The binder covered a patch of strands and adjoining loops on bacterial translation initiation factor IF-2. A leucine, a methionine and a tyrosine lay under the heavy chain along with a glutamate, while a loop with a phenylalanine among charged residues faced the light chain.

The target sequence was: MEIRLYSVIYKAIEEVRDAMEGMLSPEIKEEITGTAEVLQTYHISKVGTIAGCMVREGRIKRGSKVRLIRDGIVVYTGDLASLKRFKDDVKDVVAGYECGLSIAGYNDVRVGDMVEGFEEVEVKKTLSAANTPS

The starting antibody Fv was: VH: QVQLVQSGAEVKKPGASVKVSCKASGYTFTSDDIHWVRQAPGQGLEWMGYIIPKSGYIKYNEKFKGKATMTSDTSASTAYMELSSLRSDDTAVYYCARRDFMLSAMDYWGQGTTVTVSS VL: DIVMTQSPSTLSASVGDRVTITCKASQSISKALAWYQQKPGKAPKLLISDASDLQSGVPSRFSGSGSGTEFTLTISSLQPDDFATYFCQQYYTPPFTFGQGTKLEIK

The two are predicted to dock like this:
Amino acid sequence: MEIRLYSVIYKAIEEVRDAMEGMLSPEIKEEITGTAEVLQTYHISKVGTIAGCMVREGRIKRGSKVRLIRDGIVVYTGDLASLKRFKDDVKDVVAGYECGLSIAGYNDVRVGDMVEGFEEVEVKKTLSAANTPS
Amino acid sequence: QVQLVQSGAEVKKPGASVKVSCKASGYTFTSDDIHWVRQAPGQGLEWMGYIIPKSGYIKYNEKFKGKATMTSDTSASTAYMELSSLRSDDTAVYYCARRDFMLSAMDYWGQGTTVTVSS
Amino acid sequence: DIVMTQSPSTLSASVGDRVTITCKASQSISKALAWYQQKPGKAPKLLISDASDLQSGVPSRFSGSGSGTEFTLTISSLQPDDFATYFCQQYYTPPFTFGQGTKLEIK
């Protein structure tokens, strides 16, 4: 019957560990969804700059966060304001497809820029990660 | 008024090269892209590719990679297409056409350039 | 490659007729479909973009419809100037393929 008692104690330890892990604040990580190359820009009076892009990797998603990268340097981080195929607003555009996009509050988009789409996701912290020696 | 004016007709022998020009006027050349389309005698239209003068980006139809070379000269508002190693089945009318933004139709066309390849 | 198939290949009609030309895509192209008119010895002329948007200066008797894989060009009352060859083209993804064309002839 020692096996039963050990099993009950082990379950109790796991329940406490799960509760403690639930109290740790979540770690925020970025997941890159895709990249698009700016091939053309369109400056529309009172609307701003629309970037004509080719999606190079992954996908660009409507409403996602984006980084604008110029000569290897992040020059702006913000939100994608619009994502279009033709005249239609679309949910996403995959690699190999052309798209039009705009960045909320930022109009200095230039040919040669890379638009990197990303999402912020919560990653559950564990006690092993919180117990790092210093 | 938007206008695309192409170079004149060419007669070539097999193995030669030809360079067709497409001079744009009536708009800012670097604001739009230029497509190339061919039409063999009595045949339909065949898309060859496009060039974006602002970026220098080129998308070829795979069928014409190695045959066609697209370039542009922004200071002359002119796009070019060179066809190499000409064969009799390269005989066609070659059109340039403007696309005013990505993901749109070709709204203005050149008058066409007839290239005849005969032995 | 997306194959664009037009029907009919040839259409005979009289002035005043209503004519319809069909274009079928081998996969969905959303509304990324254009119609062009070509007369002998001339460059193609854009009639309709985005499946249904009439180009400036094109007579209102021309109309387009469709989405996805099936599209139509309609001429509500055929005029003498309308006898030509008509092409559809998809611009959804390269290569931007054309249909084989529909020759509209006087009956």

Residues were numbered sequentially along each chain; binder residues are marked heavy or light, and all others belong to the target. Every structure and binding outcome described here was computed, not measured.

The first design, heavy I52V, shortened a CDR-H2 side chain that rested against L39 and Q40. The swap was predicted to be harmless, but it brought no gain and was not kept. Valine only grazed both residues, suggesting that the extra carbon of isoleucine contributed little.

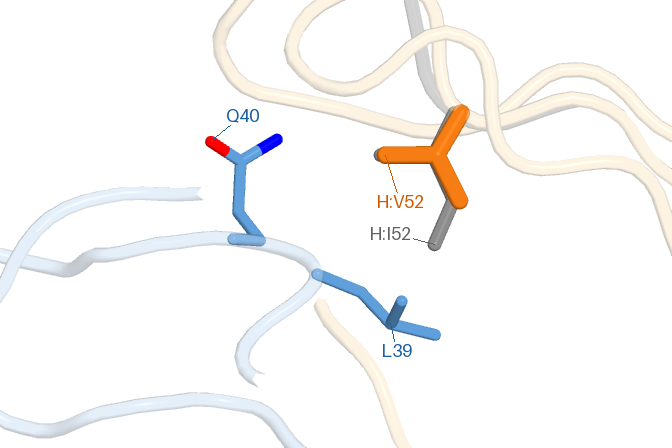
Heavy I52V beside L39 and Q40, with the old side chain gray, the new one orange and target residues blue. Dashes in these pictures mark polar contacts in a single prediction; the text follows the consensus of the predictions, so the two can differ.

Light A32H enlarged a CDR-L1 alanine that touched F86. The modelled interaction was about as strong as before, and the parent sequence stood. Histidine still met F86, and light K31 gained a salt bridge to D88, but light Y92 came away from F86. Gains and losses may have cancelled.

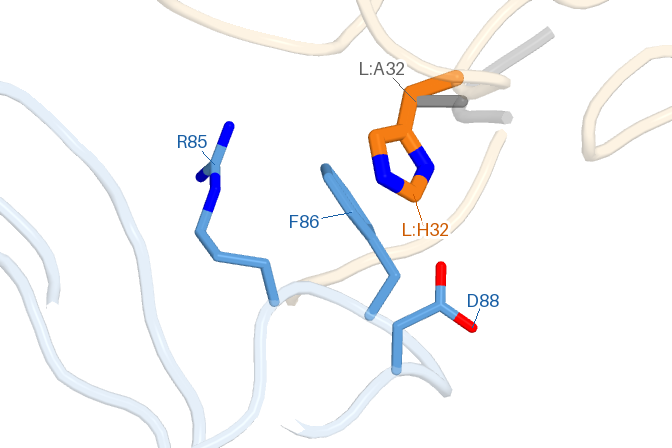
Light A32H with R85, F86 and D88.

In the same loop, light I29L altered a residue with no consistent contact with the target. This was computed to be neutral and was set aside. Leucine made no lasting contact either, so the exchange of similar hydrophobic side chains probably went unfelt at the interface.

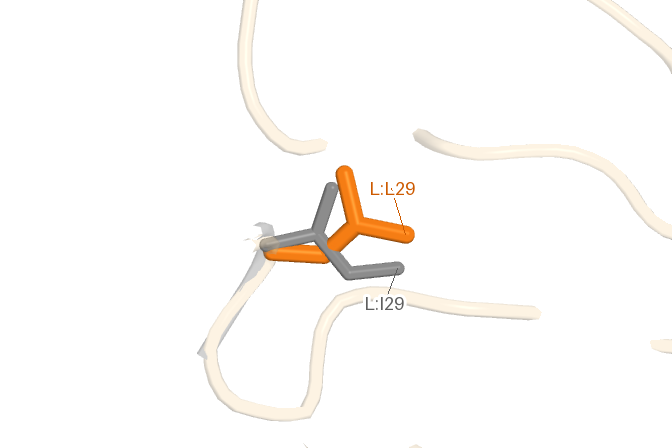
Light I29L, with no target residue near enough to be drawn.

Heavy S31D put an acid in CDR-H1, where serine had a backbone hydrogen bond with Q40. The modelled interaction got stronger, and this design became the parent sequence. Aspartate kept the same bond and added no contact, so the contacts did not explain the gain.

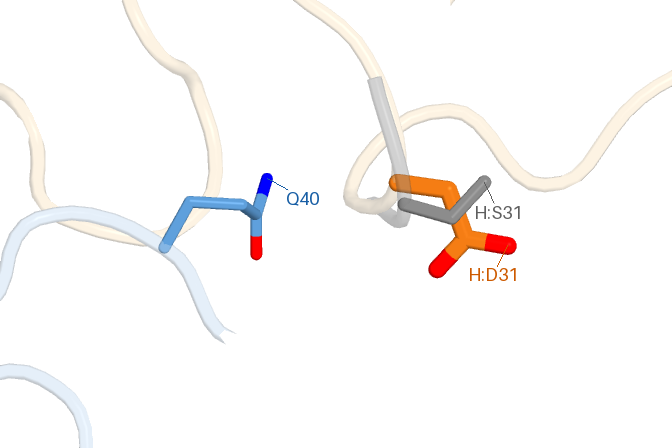
Heavy S31D next to Q40.

Light A32R replaced the alanine beside F86 with a long, positive side chain. It was predicted to be very harmful. Arginine touched F86 and formed a salt bridge with D88, yet heavy M102 lost its backbone hydrogen bond to Y42, heavy Y50 its packing against E98, and heavy Y57 its contact with M54. Accommodating arginine seemingly disturbed the heavy chain more than a salt bridge could repay.

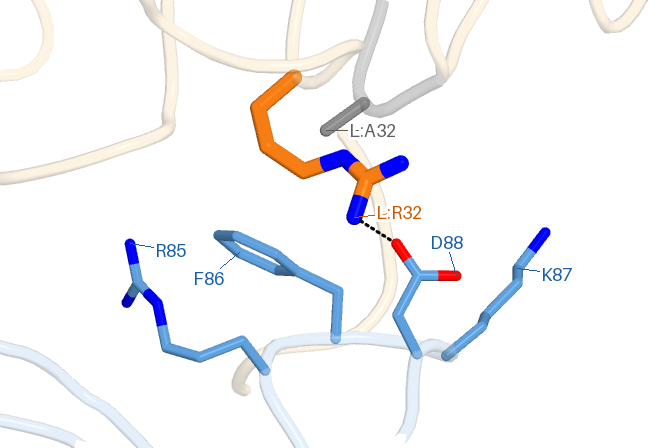
Light A32R among R85, F86, K87 and D88.

One design combined light Y91P and light Y92F in CDR-L3. Both tyrosines lay against F86, and light Y92 also held R85 through packing and a backbone hydrogen bond. The pair was computed to be strongly unfavorable. Proline scarcely reached F86, and phenylalanine retained only the R85 contacts. Lost aromatic cover for F86 was a likely cause, perhaps with backbone strain from proline, though neither swap could be blamed alone.

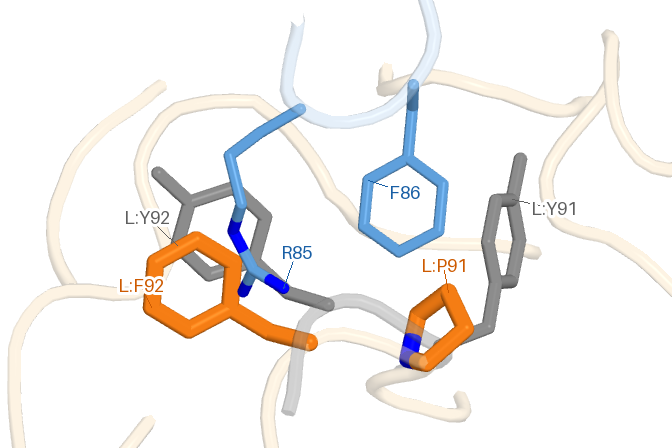
Light Y91P and light Y92F with R85 and F86.

Heavy S55I changed a CDR-H2 serine that touched L39 and hydrogen-bonded to its backbone. The modelled interaction became much weaker. Isoleucine reached L39 and V111 but had no hydroxyl for that bond, and heavy T30 and heavy D31 both lost their backbone bonds to Q40. Its branched bulk may have pushed the neighboring loop out of position.

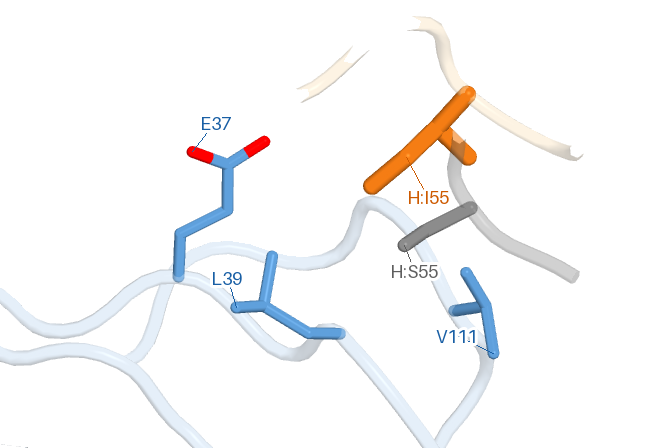
Heavy S55I near E37, L39 and V111.

In CDR-H3, heavy F101V removed a ring that leaned on Y42. The swap was predicted to be severely harmful. The complex could not be modelled with confidence, leaving no new contacts to interpret. Valine was plausibly too short to replace the broad contact between aromatic rings.

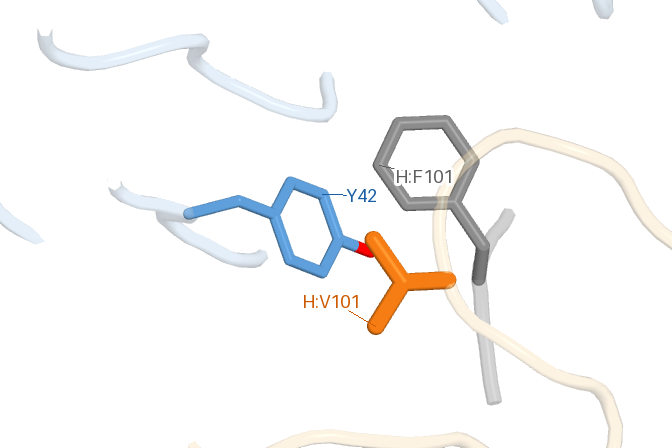
Heavy F101V beside Y42.

Light A32E gave a negative charge to the position where alanine met F86. The modelled interaction got weaker. Glutamate sat near the like charge of D88 and no longer packed against F86, which also lost light K31 and light Y92. Repulsion probably contributed, but the arginine result suggested that a long charged side chain of either sign fitted worse here than alanine or a largely neutral histidine.

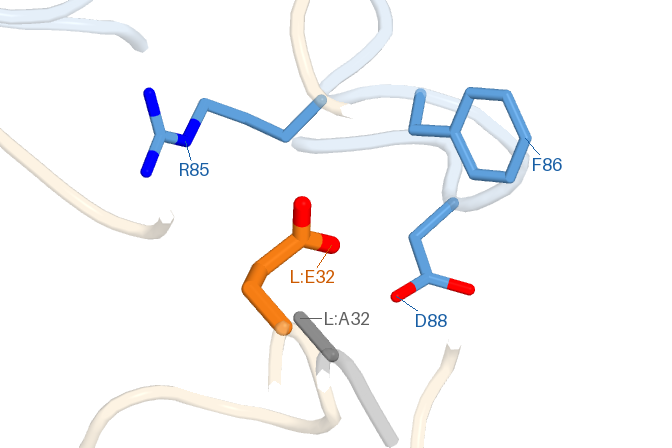
Light A32E with R85, F86 and D88.

Heavy I52V was then paired with light T93V. The isoleucine touched L39, while the CDR-L3 threonine lay against Y97 and hydrogen-bonded to R85. The combination was computed to be favorable, and both swaps entered the parent sequence. The valines kept the contacts with L39 and Y97, though the threonine's bond disappeared. Among other shifts, heavy F101 gained L39 and G52, and light Y92 gained Y97. Since heavy I52V alone had been neutral, light T93V was the likelier contributor, but it was never tested by itself.

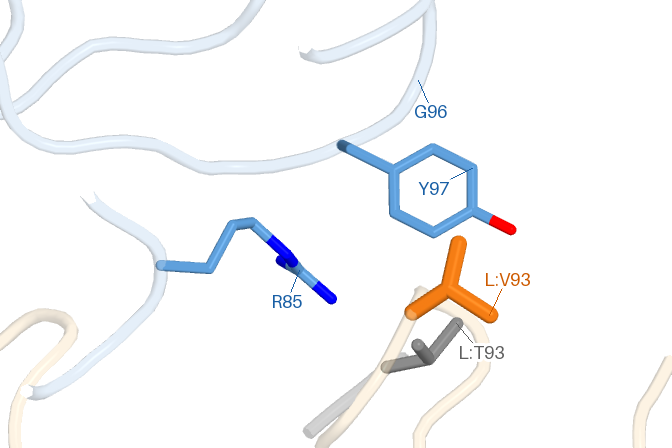
Light T93V with R85, G96 and Y97.

Light V93A trimmed the new valine lying against Y97. It was predicted to be harmless, with no advantage, so valine stayed. Alanine still reached Y97, and heavy M102 picked up contact with L39 as heavy F101 gave it up. A small nonpolar side chain appeared sufficient here.

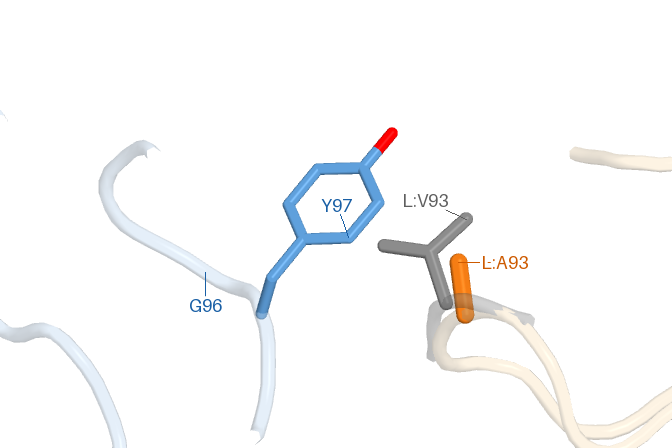
Light V93A beside G96 and Y97.

Heavy Y57V exchanged a CDR-H2 tyrosine spanning L39 and M54 for a short, branched residue. The modelled interaction got far weaker. Valine retained L39 but not M54, and contacts gained elsewhere did not compensate. The ring probably supplied the reach to cover both hydrophobic side chains.

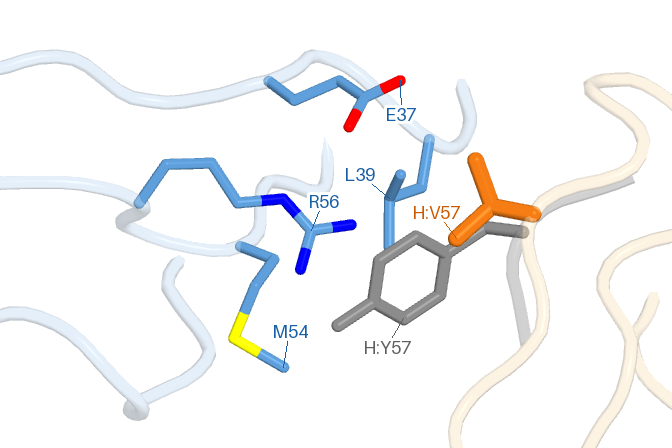
Heavy Y57V with E37, L39, M54 and R56.

Another design joined heavy K54R with heavy Y57F, altering the lysine that lay along Q40 and V111 and the tyrosine over L39 and M54. Together they were computed to be unfavorable. Phenylalanine preserved both ring contacts, arginine kept only V111, and heavy S55 lost its bond to the L39 backbone. The bulkier charged group, the missing hydroxyl or both could have been responsible.

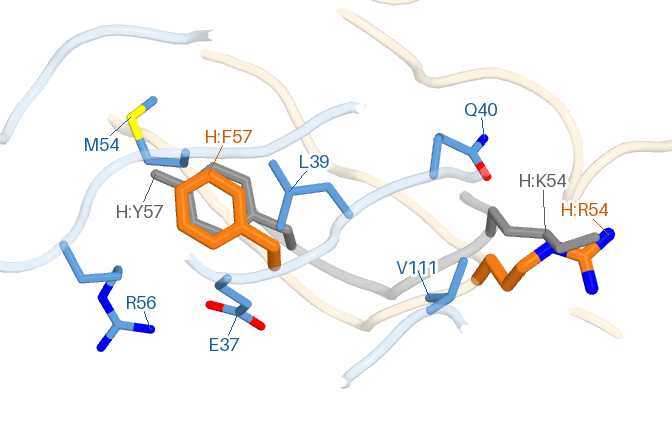
Heavy K54R and heavy Y57F among E37, L39, Q40, M54, R56 and V111.

Light P94W placed a large ring in CDR-L3, where proline only brushed M54 and G96. This was predicted to be highly harmful. Tryptophan pressed against M54 and E98, while heavy Y57 lost M54 and heavy F101 lost L39. It apparently competed for surface that the heavy chain already covered, and removing proline may also have loosened the loop.

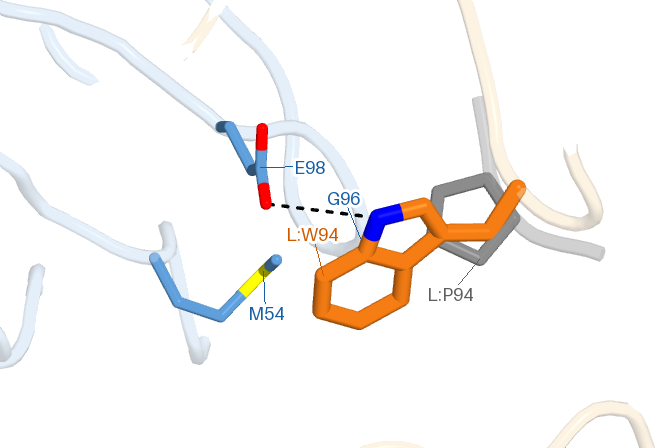
Light P94W near M54, G96 and E98.

Heavy Y57M substituted a flexible hydrophobic chain for the ring across L39 and M54. The modelled interaction became much weaker. Like valine, methionine touched only L39, and the hydrogen bonds from heavy T30 to Q40 and heavy S55 to L39 were lost. Hydrophobicity alone seemed unable to replace a flat aromatic surface.

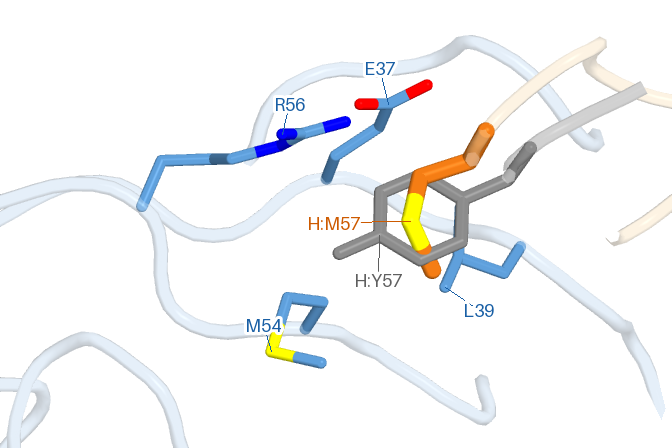
Heavy Y57M with E37, L39, M54 and R56.

Heavy K54I took the charge away from the position touching Q40 and V111. The swap was predicted to be helpful and was carried forward. Isoleucine kept V111, although the Q40 contact and the bond from heavy S55 to L39 disappeared. No added contact explained the gain, but a nonpolar neighbor may have suited V111 better than lysine or arginine, whose charges are costly to shield from water.

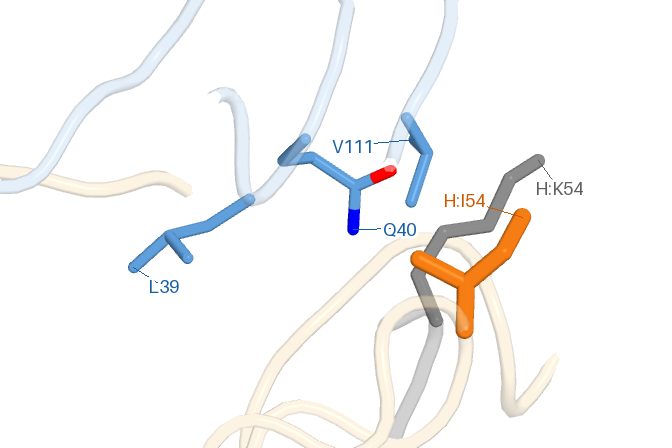
Heavy K54I beside L39, Q40 and V111.

That design was the best overall, carrying heavy S31D, heavy I52V, heavy K54I and light T93V. Its interface was modelled with confidence, and its predicted interaction was far stronger than that of the starting antibody.

Its sequence was: VH: QVQLVQSGAEVKKPGASVKVSCKASGYTFTDDDIHWVRQAPGQGLEWMGYIVPISGYIKYNEKFKGKATMTSDTSASTAYMELSSLRSDDTAVYYCARRDFMLSAMDYWGQGTTVTVSS VL: DIVMTQSPSTLSASVGDRVTITCKASQSISKALAWYQQKPGKAPKLLISDASDLQSGVPSRFSGSGSGTEFTLTISSLQPDDFATYFCQQYYVPPFTFGQGTKLEIK

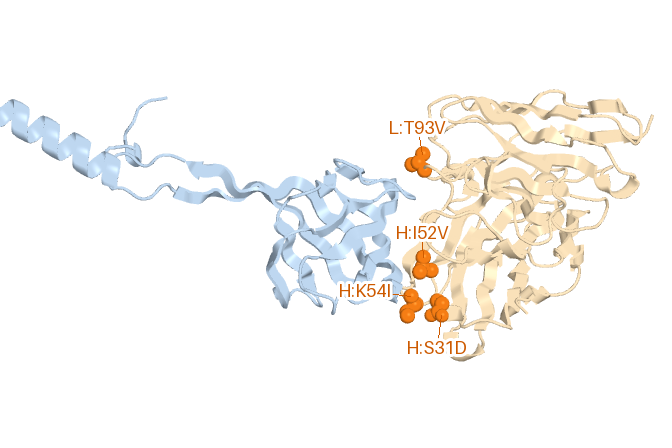
The whole final complex, with the target pale blue, the binder pale orange and side chains that differ from the start as orange spheres.

The predictions favored aromatic cover for this target's hydrophobic side chains: heavy Y57 across L39 and M54, heavy F101 against Y42, and light Y91 and light Y92 together around F86. Heavy M102 and heavy L103 filled the surface between L39 and F86. Polar anchors, left unvaried, joined heavy Y50 and heavy R99 to E98, light D50 and light D53 to K87, and heavy T30 to Q40.

Around this core, the predictions preferred aspartate at heavy 31, a nonpolar residue at heavy 54, a small serine at heavy 55 and probably a small nonpolar residue at light 93, while heavy 52 accepted isoleucine or valine. They disfavored removing the interface rings, placing long charged side chains at light 32, and adding bulk at heavy 55 or light 94, where new local contacts came at the expense of established ones.